The starting design, a 63-residue minibinder, sat with its fourth strand paired against an edge of a bacterial MbtH domain protein.

Target sequence: MDELVQRLSEGKHPVEVGLRPEKTVTAFKESIDRGYVYIKFTQTRGGTELGVQLDEKACNFQTTNFEQATGTAHIEGDLTLNYVKVRCIADINLPTLTGEGNLEPVTEVTVA

Starting binder sequence: QLFRIGNHRYLVEPNRADDRKISVLKEDSKGRFRPVQVILVPEEEIHSAAVLRAFVERFAAMQ

Binder Val36, Val38 and Leu40 made backbone hydrogen bonds along target Thr80 and Asn82. On one side, a binder helix rested on target Tyr83; on the other, a binder loop lay over target residues 46 to 49. All structures and effects described here came from computational prediction, not from measurement.

## Val38Ser and Phe55Leu

Binder Val38 lay against target Leu50 and Leu81, and binder Phe55 against target Tyr83. Mutating both gave a far poorer predicted binder, with no reliable placement on the target. Lost hydrophobic contact was a plausible cause, though neither mutation was tested alone.

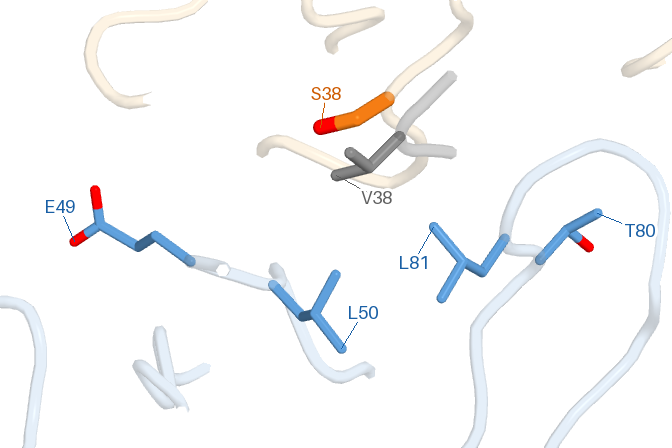
Val38Ser near target Leu50, Thr80 and Leu81, with the old side chain gray, the new one orange and target residues blue. Throughout, dashed lines are the polar contacts of just the one model drawn; only those that persist from model to model count as bonds in the text.

## Arg16Glu

Binder Arg16 hydrogen-bonded to the backbone of target Leu19 and touched the like-charged target Arg20. With glutamate, predicted affinity fell sharply. No dependable pose emerged, despite the prospect of a salt bridge; repulsion from nearby target Glu49 may have contributed.

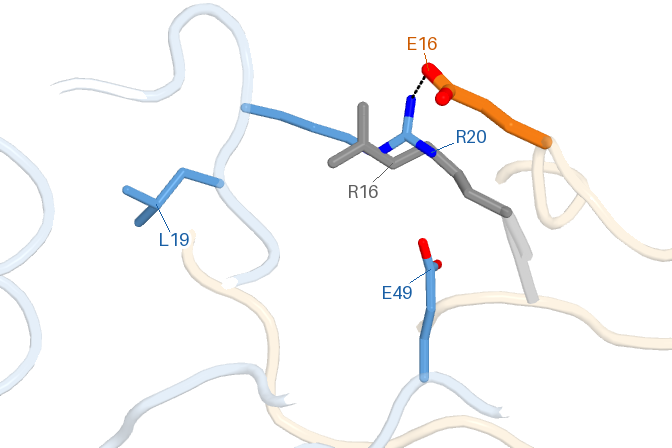
Arg16Glu with target Leu19, Arg20 and Glu49.

## Gln37Ala

Binder Gln37, in the paired strand, touched target Thr80 and Tyr83 and hydrogen-bonded to the latter's backbone. Alanine was favored by the calculation and carried forward. It kept only the Thr80 contact, and binder Met62 now reached that threonine too. A smaller side chain probably let the surfaces settle together.

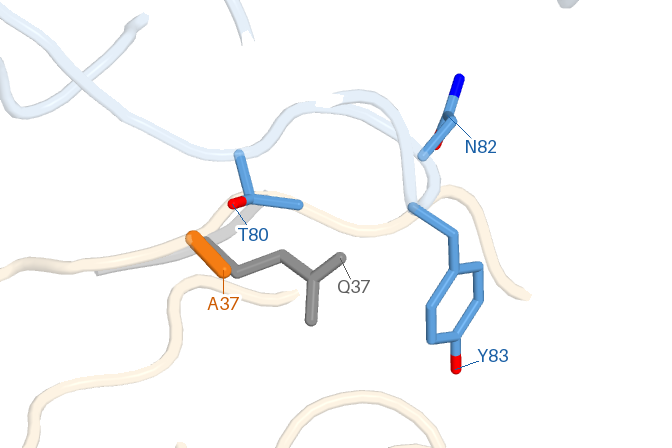
Gln37Ala with target Thr80, Asn82 and Tyr83.

## Phe59Val

From the binder helix, Phe59 leaned on target Thr80. The valine variant was a poorer predicted binder than the best design so far. Val59 met target Tyr83 instead, and neighboring contacts shifted; valine may have been too small for the space.

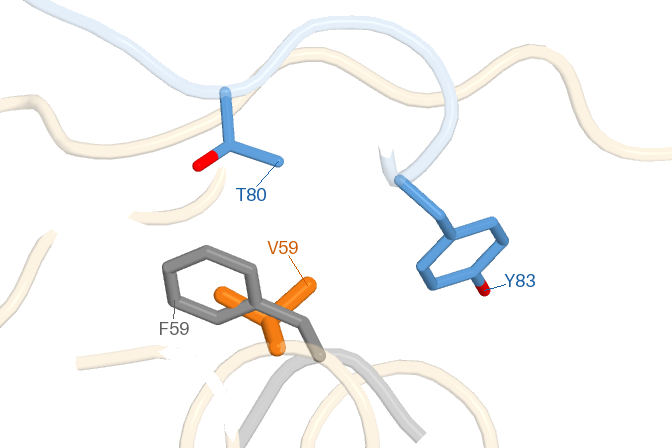
Phe59Val with target Thr80 and Tyr83.

## Lys21Phe

Lys21, in the binder's third strand, rested against target Thr48. Predicted affinity rose greatly with phenylalanine, which was retained. The ring reached target Leu4, suggesting a hydrophobic patch that the charged lysine had left unused.

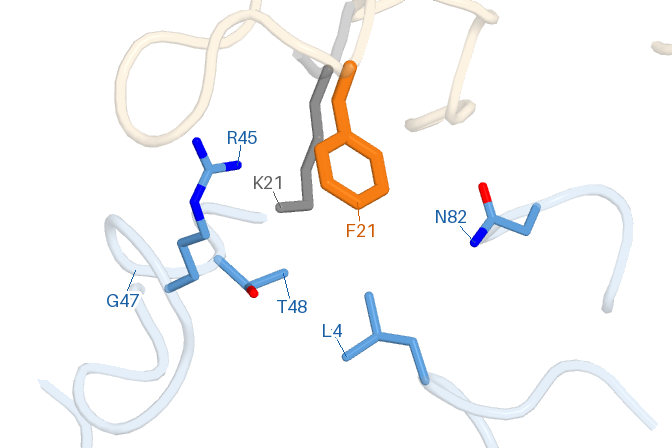
Lys21Phe with target Leu4, Thr48 and Asn82.

## Phe21Gln

Glutamine replaced binder Phe21, the partner of target Leu4. The calculation disfavored this variant. Gln21 only grazed target Leu4 and residues 47 to 49, consistent with a polar amide covering a leucine poorly.

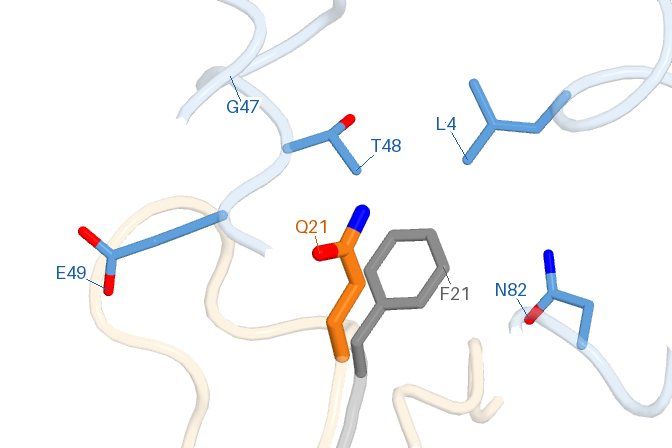
Phe21Gln with target Leu4, Gly47, Thr48 and Glu49.

## Phe55Val

Binder Phe55 contacted target Tyr83 and hydrogen-bonded to it through its own backbone. Valine left predicted affinity about level and was not kept. Val55 scarcely reached the tyrosine, so the aromatic contact appeared dispensable.

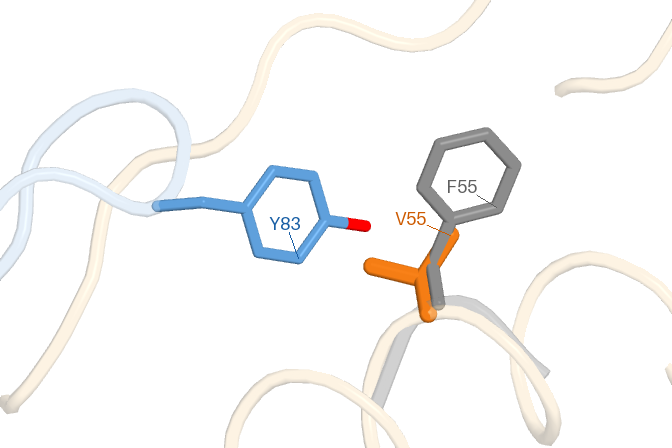
Phe55Val beside target Tyr83.

## Leu40Phe

In the best design so far, binder Leu40 met target Asn82 through a backbone hydrogen bond. Phenylalanine was neither favored nor disfavored by the calculation, and leucine stayed. The bond persisted, and the ring found no new partner.

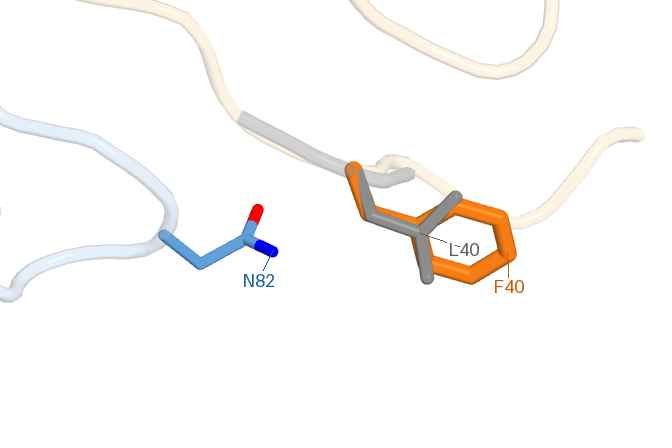
Leu40Phe beside target Asn82.

## Arg16Tyr

Binder Arg16, still against target Arg20, was changed to tyrosine. Predicted affinity hardly moved, and arginine remained. Tyr16 preserved the contact without the like charge, implying that positive charge here was neither essential nor very costly.

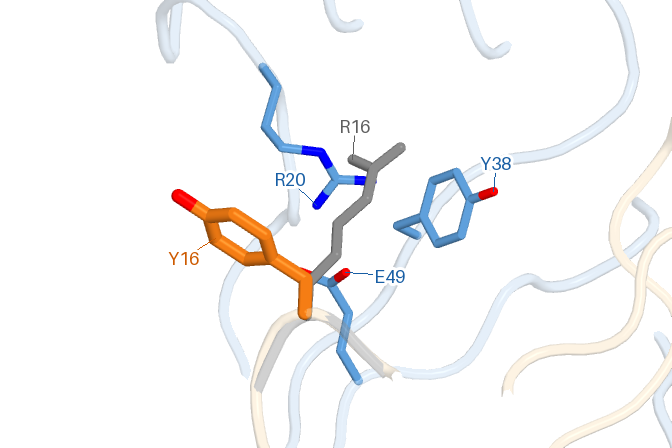
Arg16Tyr with target Arg20, Tyr38 and Glu49.

## Phe21Arg

Binder Phe21, lying on target Leu4, was exchanged for arginine. The result was a poorer predicted binder. Arg21 merely brushed target Leu4, Gly47 and Thr48; length apparently could not substitute for a nonpolar face.

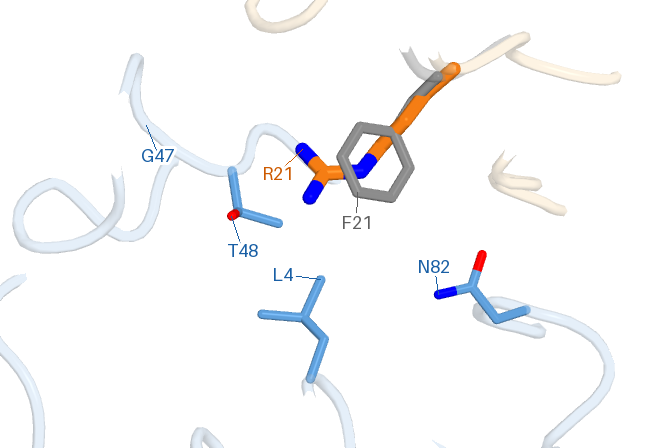
Phe21Arg with target Leu4, Gly47 and Thr48.

## Ala37His

Binder Ala37 touched only target Thr80. With histidine, predicted affinity fell steeply. His37 hydrogen-bonded to the Thr80 backbone and contacted target residues 80 to 83, but these added contacts probably reflected crowding beside the paired strand.

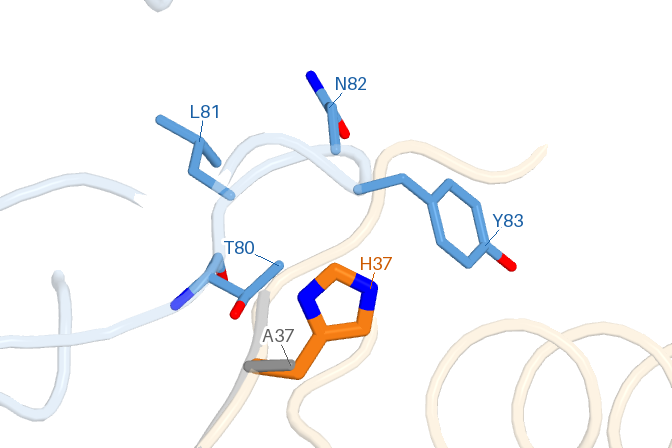
Ala37His with target Thr80, Leu81, Asn82 and Tyr83.

## Phe33Leu and Phe55Lys

Binder Phe33 skimmed target Tyr36, while binder Phe55 lay on target Tyr83. The double variant was a better predicted binder, and both mutations were carried forward. Leu33 remained peripheral, and Lys55 kept only the backbone hydrogen bond to Tyr83. The contacts did not explain the gain, and neither mutation could be credited alone.

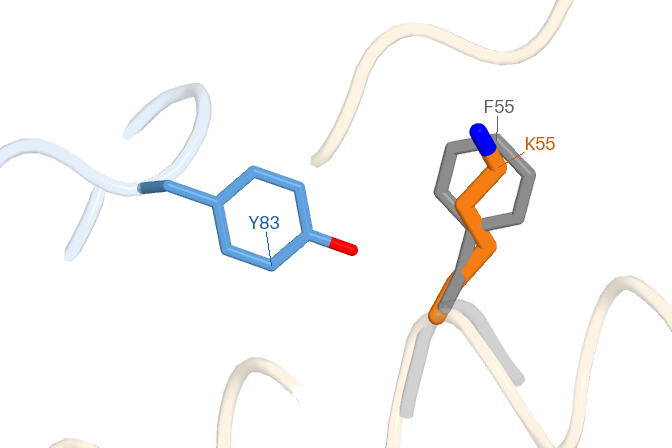
Phe55Lys beside target Tyr83.

## Phe21Trp

Tryptophan took the place of binder Phe21 opposite target Leu4. The calculation strongly disfavored it. Trp21 still touched Leu4 and also reached target Leu81 and Asn82, where its larger ring may have disturbed the strand pairing.

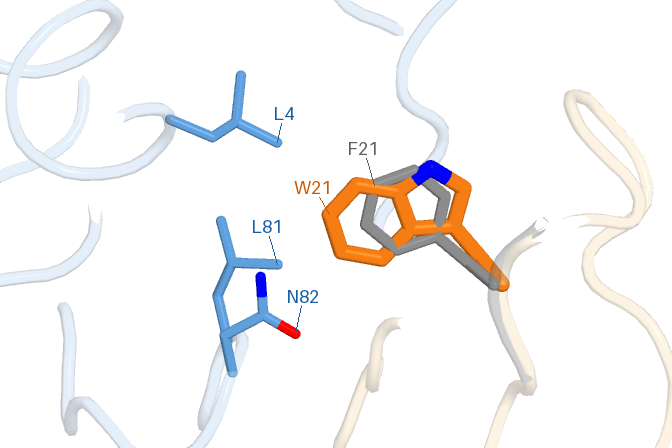
Phe21Trp with target Leu4, Leu81 and Asn82.

## Phe21Ser and Leu40Thr

Binder Phe21 covered target Leu4, and the backbone of binder Leu40 bonded to target Asn82. Predicted affinity fell when both were mutated. Thr40 added packing and another hydrogen bond with Asn82, whereas Ser21 made no consistent contact. Losing the ring likely outweighed any gain, although the effects were not separated.

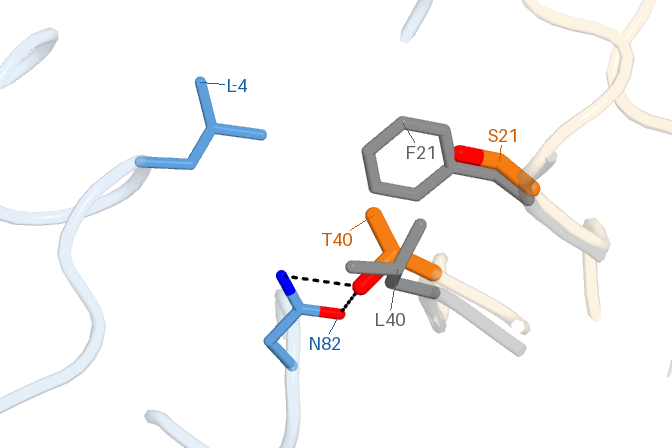
Phe21Ser and Leu40Thr with target Leu4 and Asn82.

## Leu11Phe

Leu11, in the binder's second strand, had no lasting contact with the target. Phenylalanine gave a comparable predicted binder and was not adopted. It too stayed off the interface, which presumably explained the tolerance.

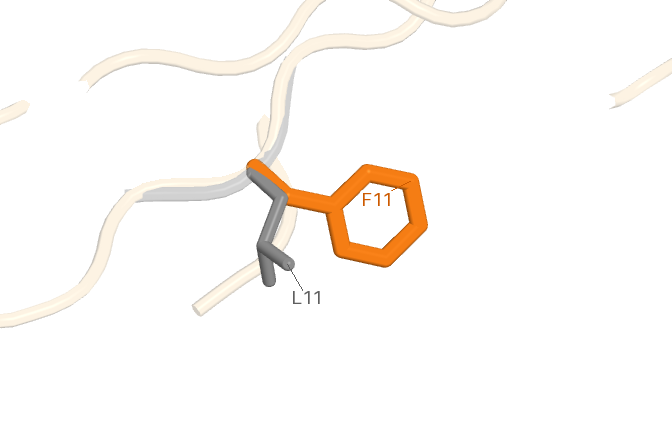
Leu11Phe, with no target residue near enough to draw.

## Ala37Ser

Binder Ala37, against target Thr80, became serine. Predicted affinity was essentially unchanged, so alanine stayed. Ser37 kept the contact and added a hydrogen bond to the Thr80 backbone, suggesting that small size mattered more than polarity.

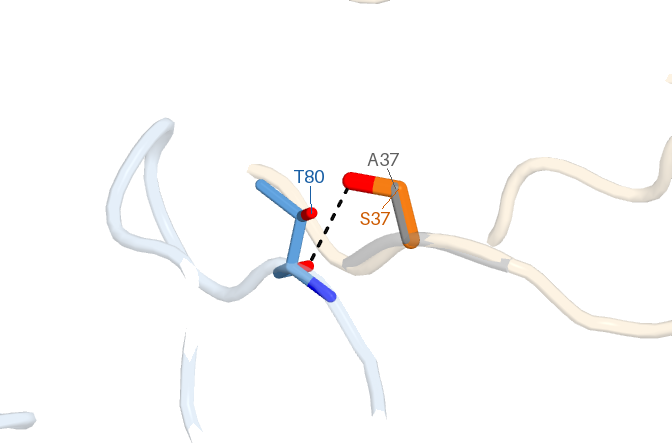
Ala37Ser beside target Thr80.

## Arg34Phe and Ala37Gln

Binder Arg34 lay on target Tyr36 and hydrogen-bonded to target Gln53 and the backbone of target Arg34 and Gly35; binder Ala37 touched target Thr80. The pair of mutations was disfavored by the calculation. Phe34 kept only the Tyr36 contact, while Gln37 regained its original contacts and binder Met62 lost Thr80. Glutamine had already fared worse than alanine, so the cost of losing the arginine's bonds remained uncertain.

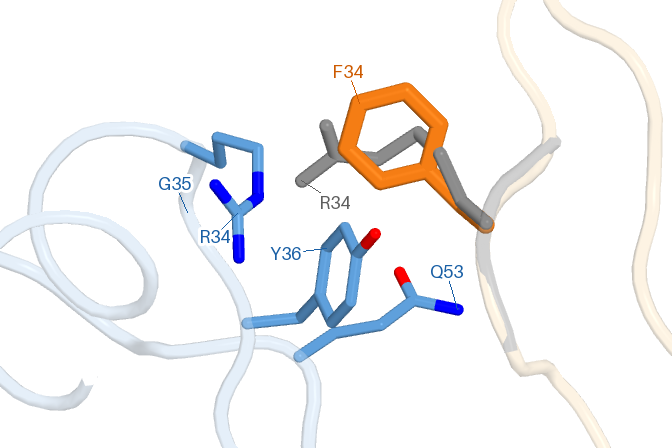
Binder Arg34Phe with target Arg34, Gly35, Tyr36 and Gln53.

## Met62Tyr

Met62, in the binder helix, nestled among target Thr80, Tyr83 and Lys85. Tyrosine made a poorer predicted binder. It retained a backbone hydrogen bond to Lys85 but packed against Tyr83 alone, perhaps because a rigid ring could not follow the surface as methionine did.

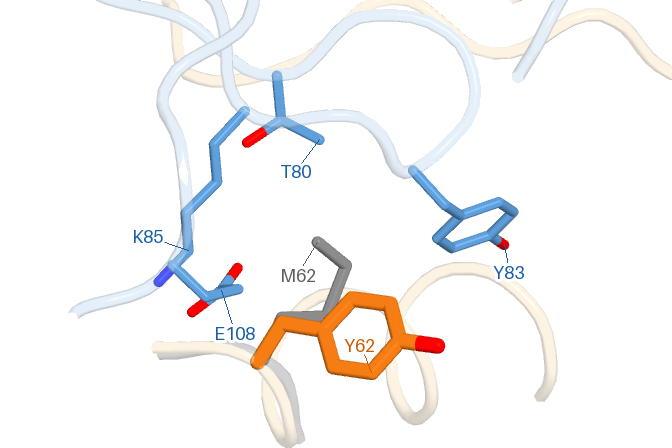
Met62Tyr with target Thr80, Tyr83 and Lys85.

## Leu33Phe and Phe59Ile

Binder Leu33 lightly touched target Tyr36, and binder Phe59 rested on target Thr80. Together the mutations left predicted affinity about the same, and neither was kept. Phe33 stayed marginal, Ile59 shifted to target Tyr83, and binder Lys55 lost its bond to that residue. Valine at 59 had shifted similarly, so isoleucine's extra bulk may have helped, though other differences clouded the comparison.

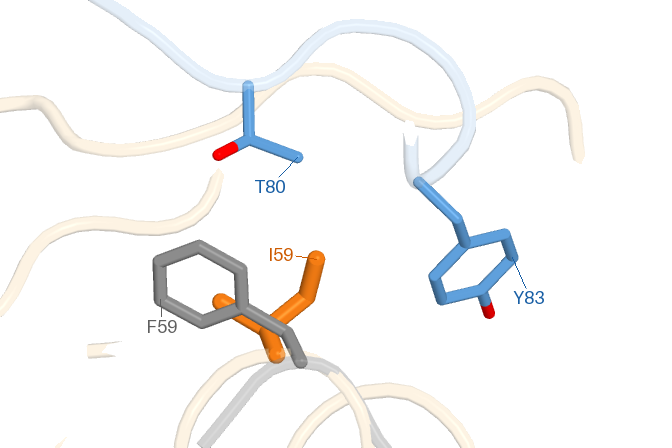
Phe59Ile with target Thr80 and Tyr83.

## The final design and the target's preferences

The best design overall carried Lys21Phe, Phe33Leu, Gln37Ala and Phe55Lys, and was a far better predicted binder than the start, with a confidently modelled interface.

Final binder sequence: QLFRIGNHRYLVEPNRADDRFISVLKEDSKGRLRPVAVILVPEEEIHSAAVLRAKVERFAAMQ

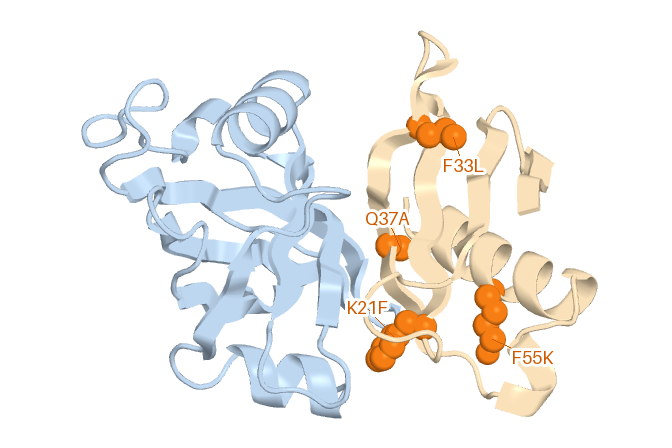
The final complex, with the target pale blue, the binder pale orange and the side chains that differ from the start as orange spheres.

The predictions favored a binder strand whose backbone paired with target Thr80 and Asn82, with nonpolar Val38 against target Leu50 and Leu81. Binder position 37 was best kept small, as alanine or serine. At binder position 21 they favored phenylalanine against target Leu4, over both polar residues and the larger tryptophan.

Around this core, the calculation preferred flexible methionine at binder position 62 and, less certainly, a sizeable hydrophobic residue at 59. Binder Arg34 and Pro35 covered target Tyr36 and Gln53, although their individual contributions were not isolated. Binder positions 11, 33, 40 and 55 tolerated some variety. The changes to avoid, by these predictions, were glutamate at 16, bulk at 37, tryptophan at 21 and the pairing of Val38Ser with Phe55Leu. Side chains that fitted their space were favored over those that simply touched more of the target.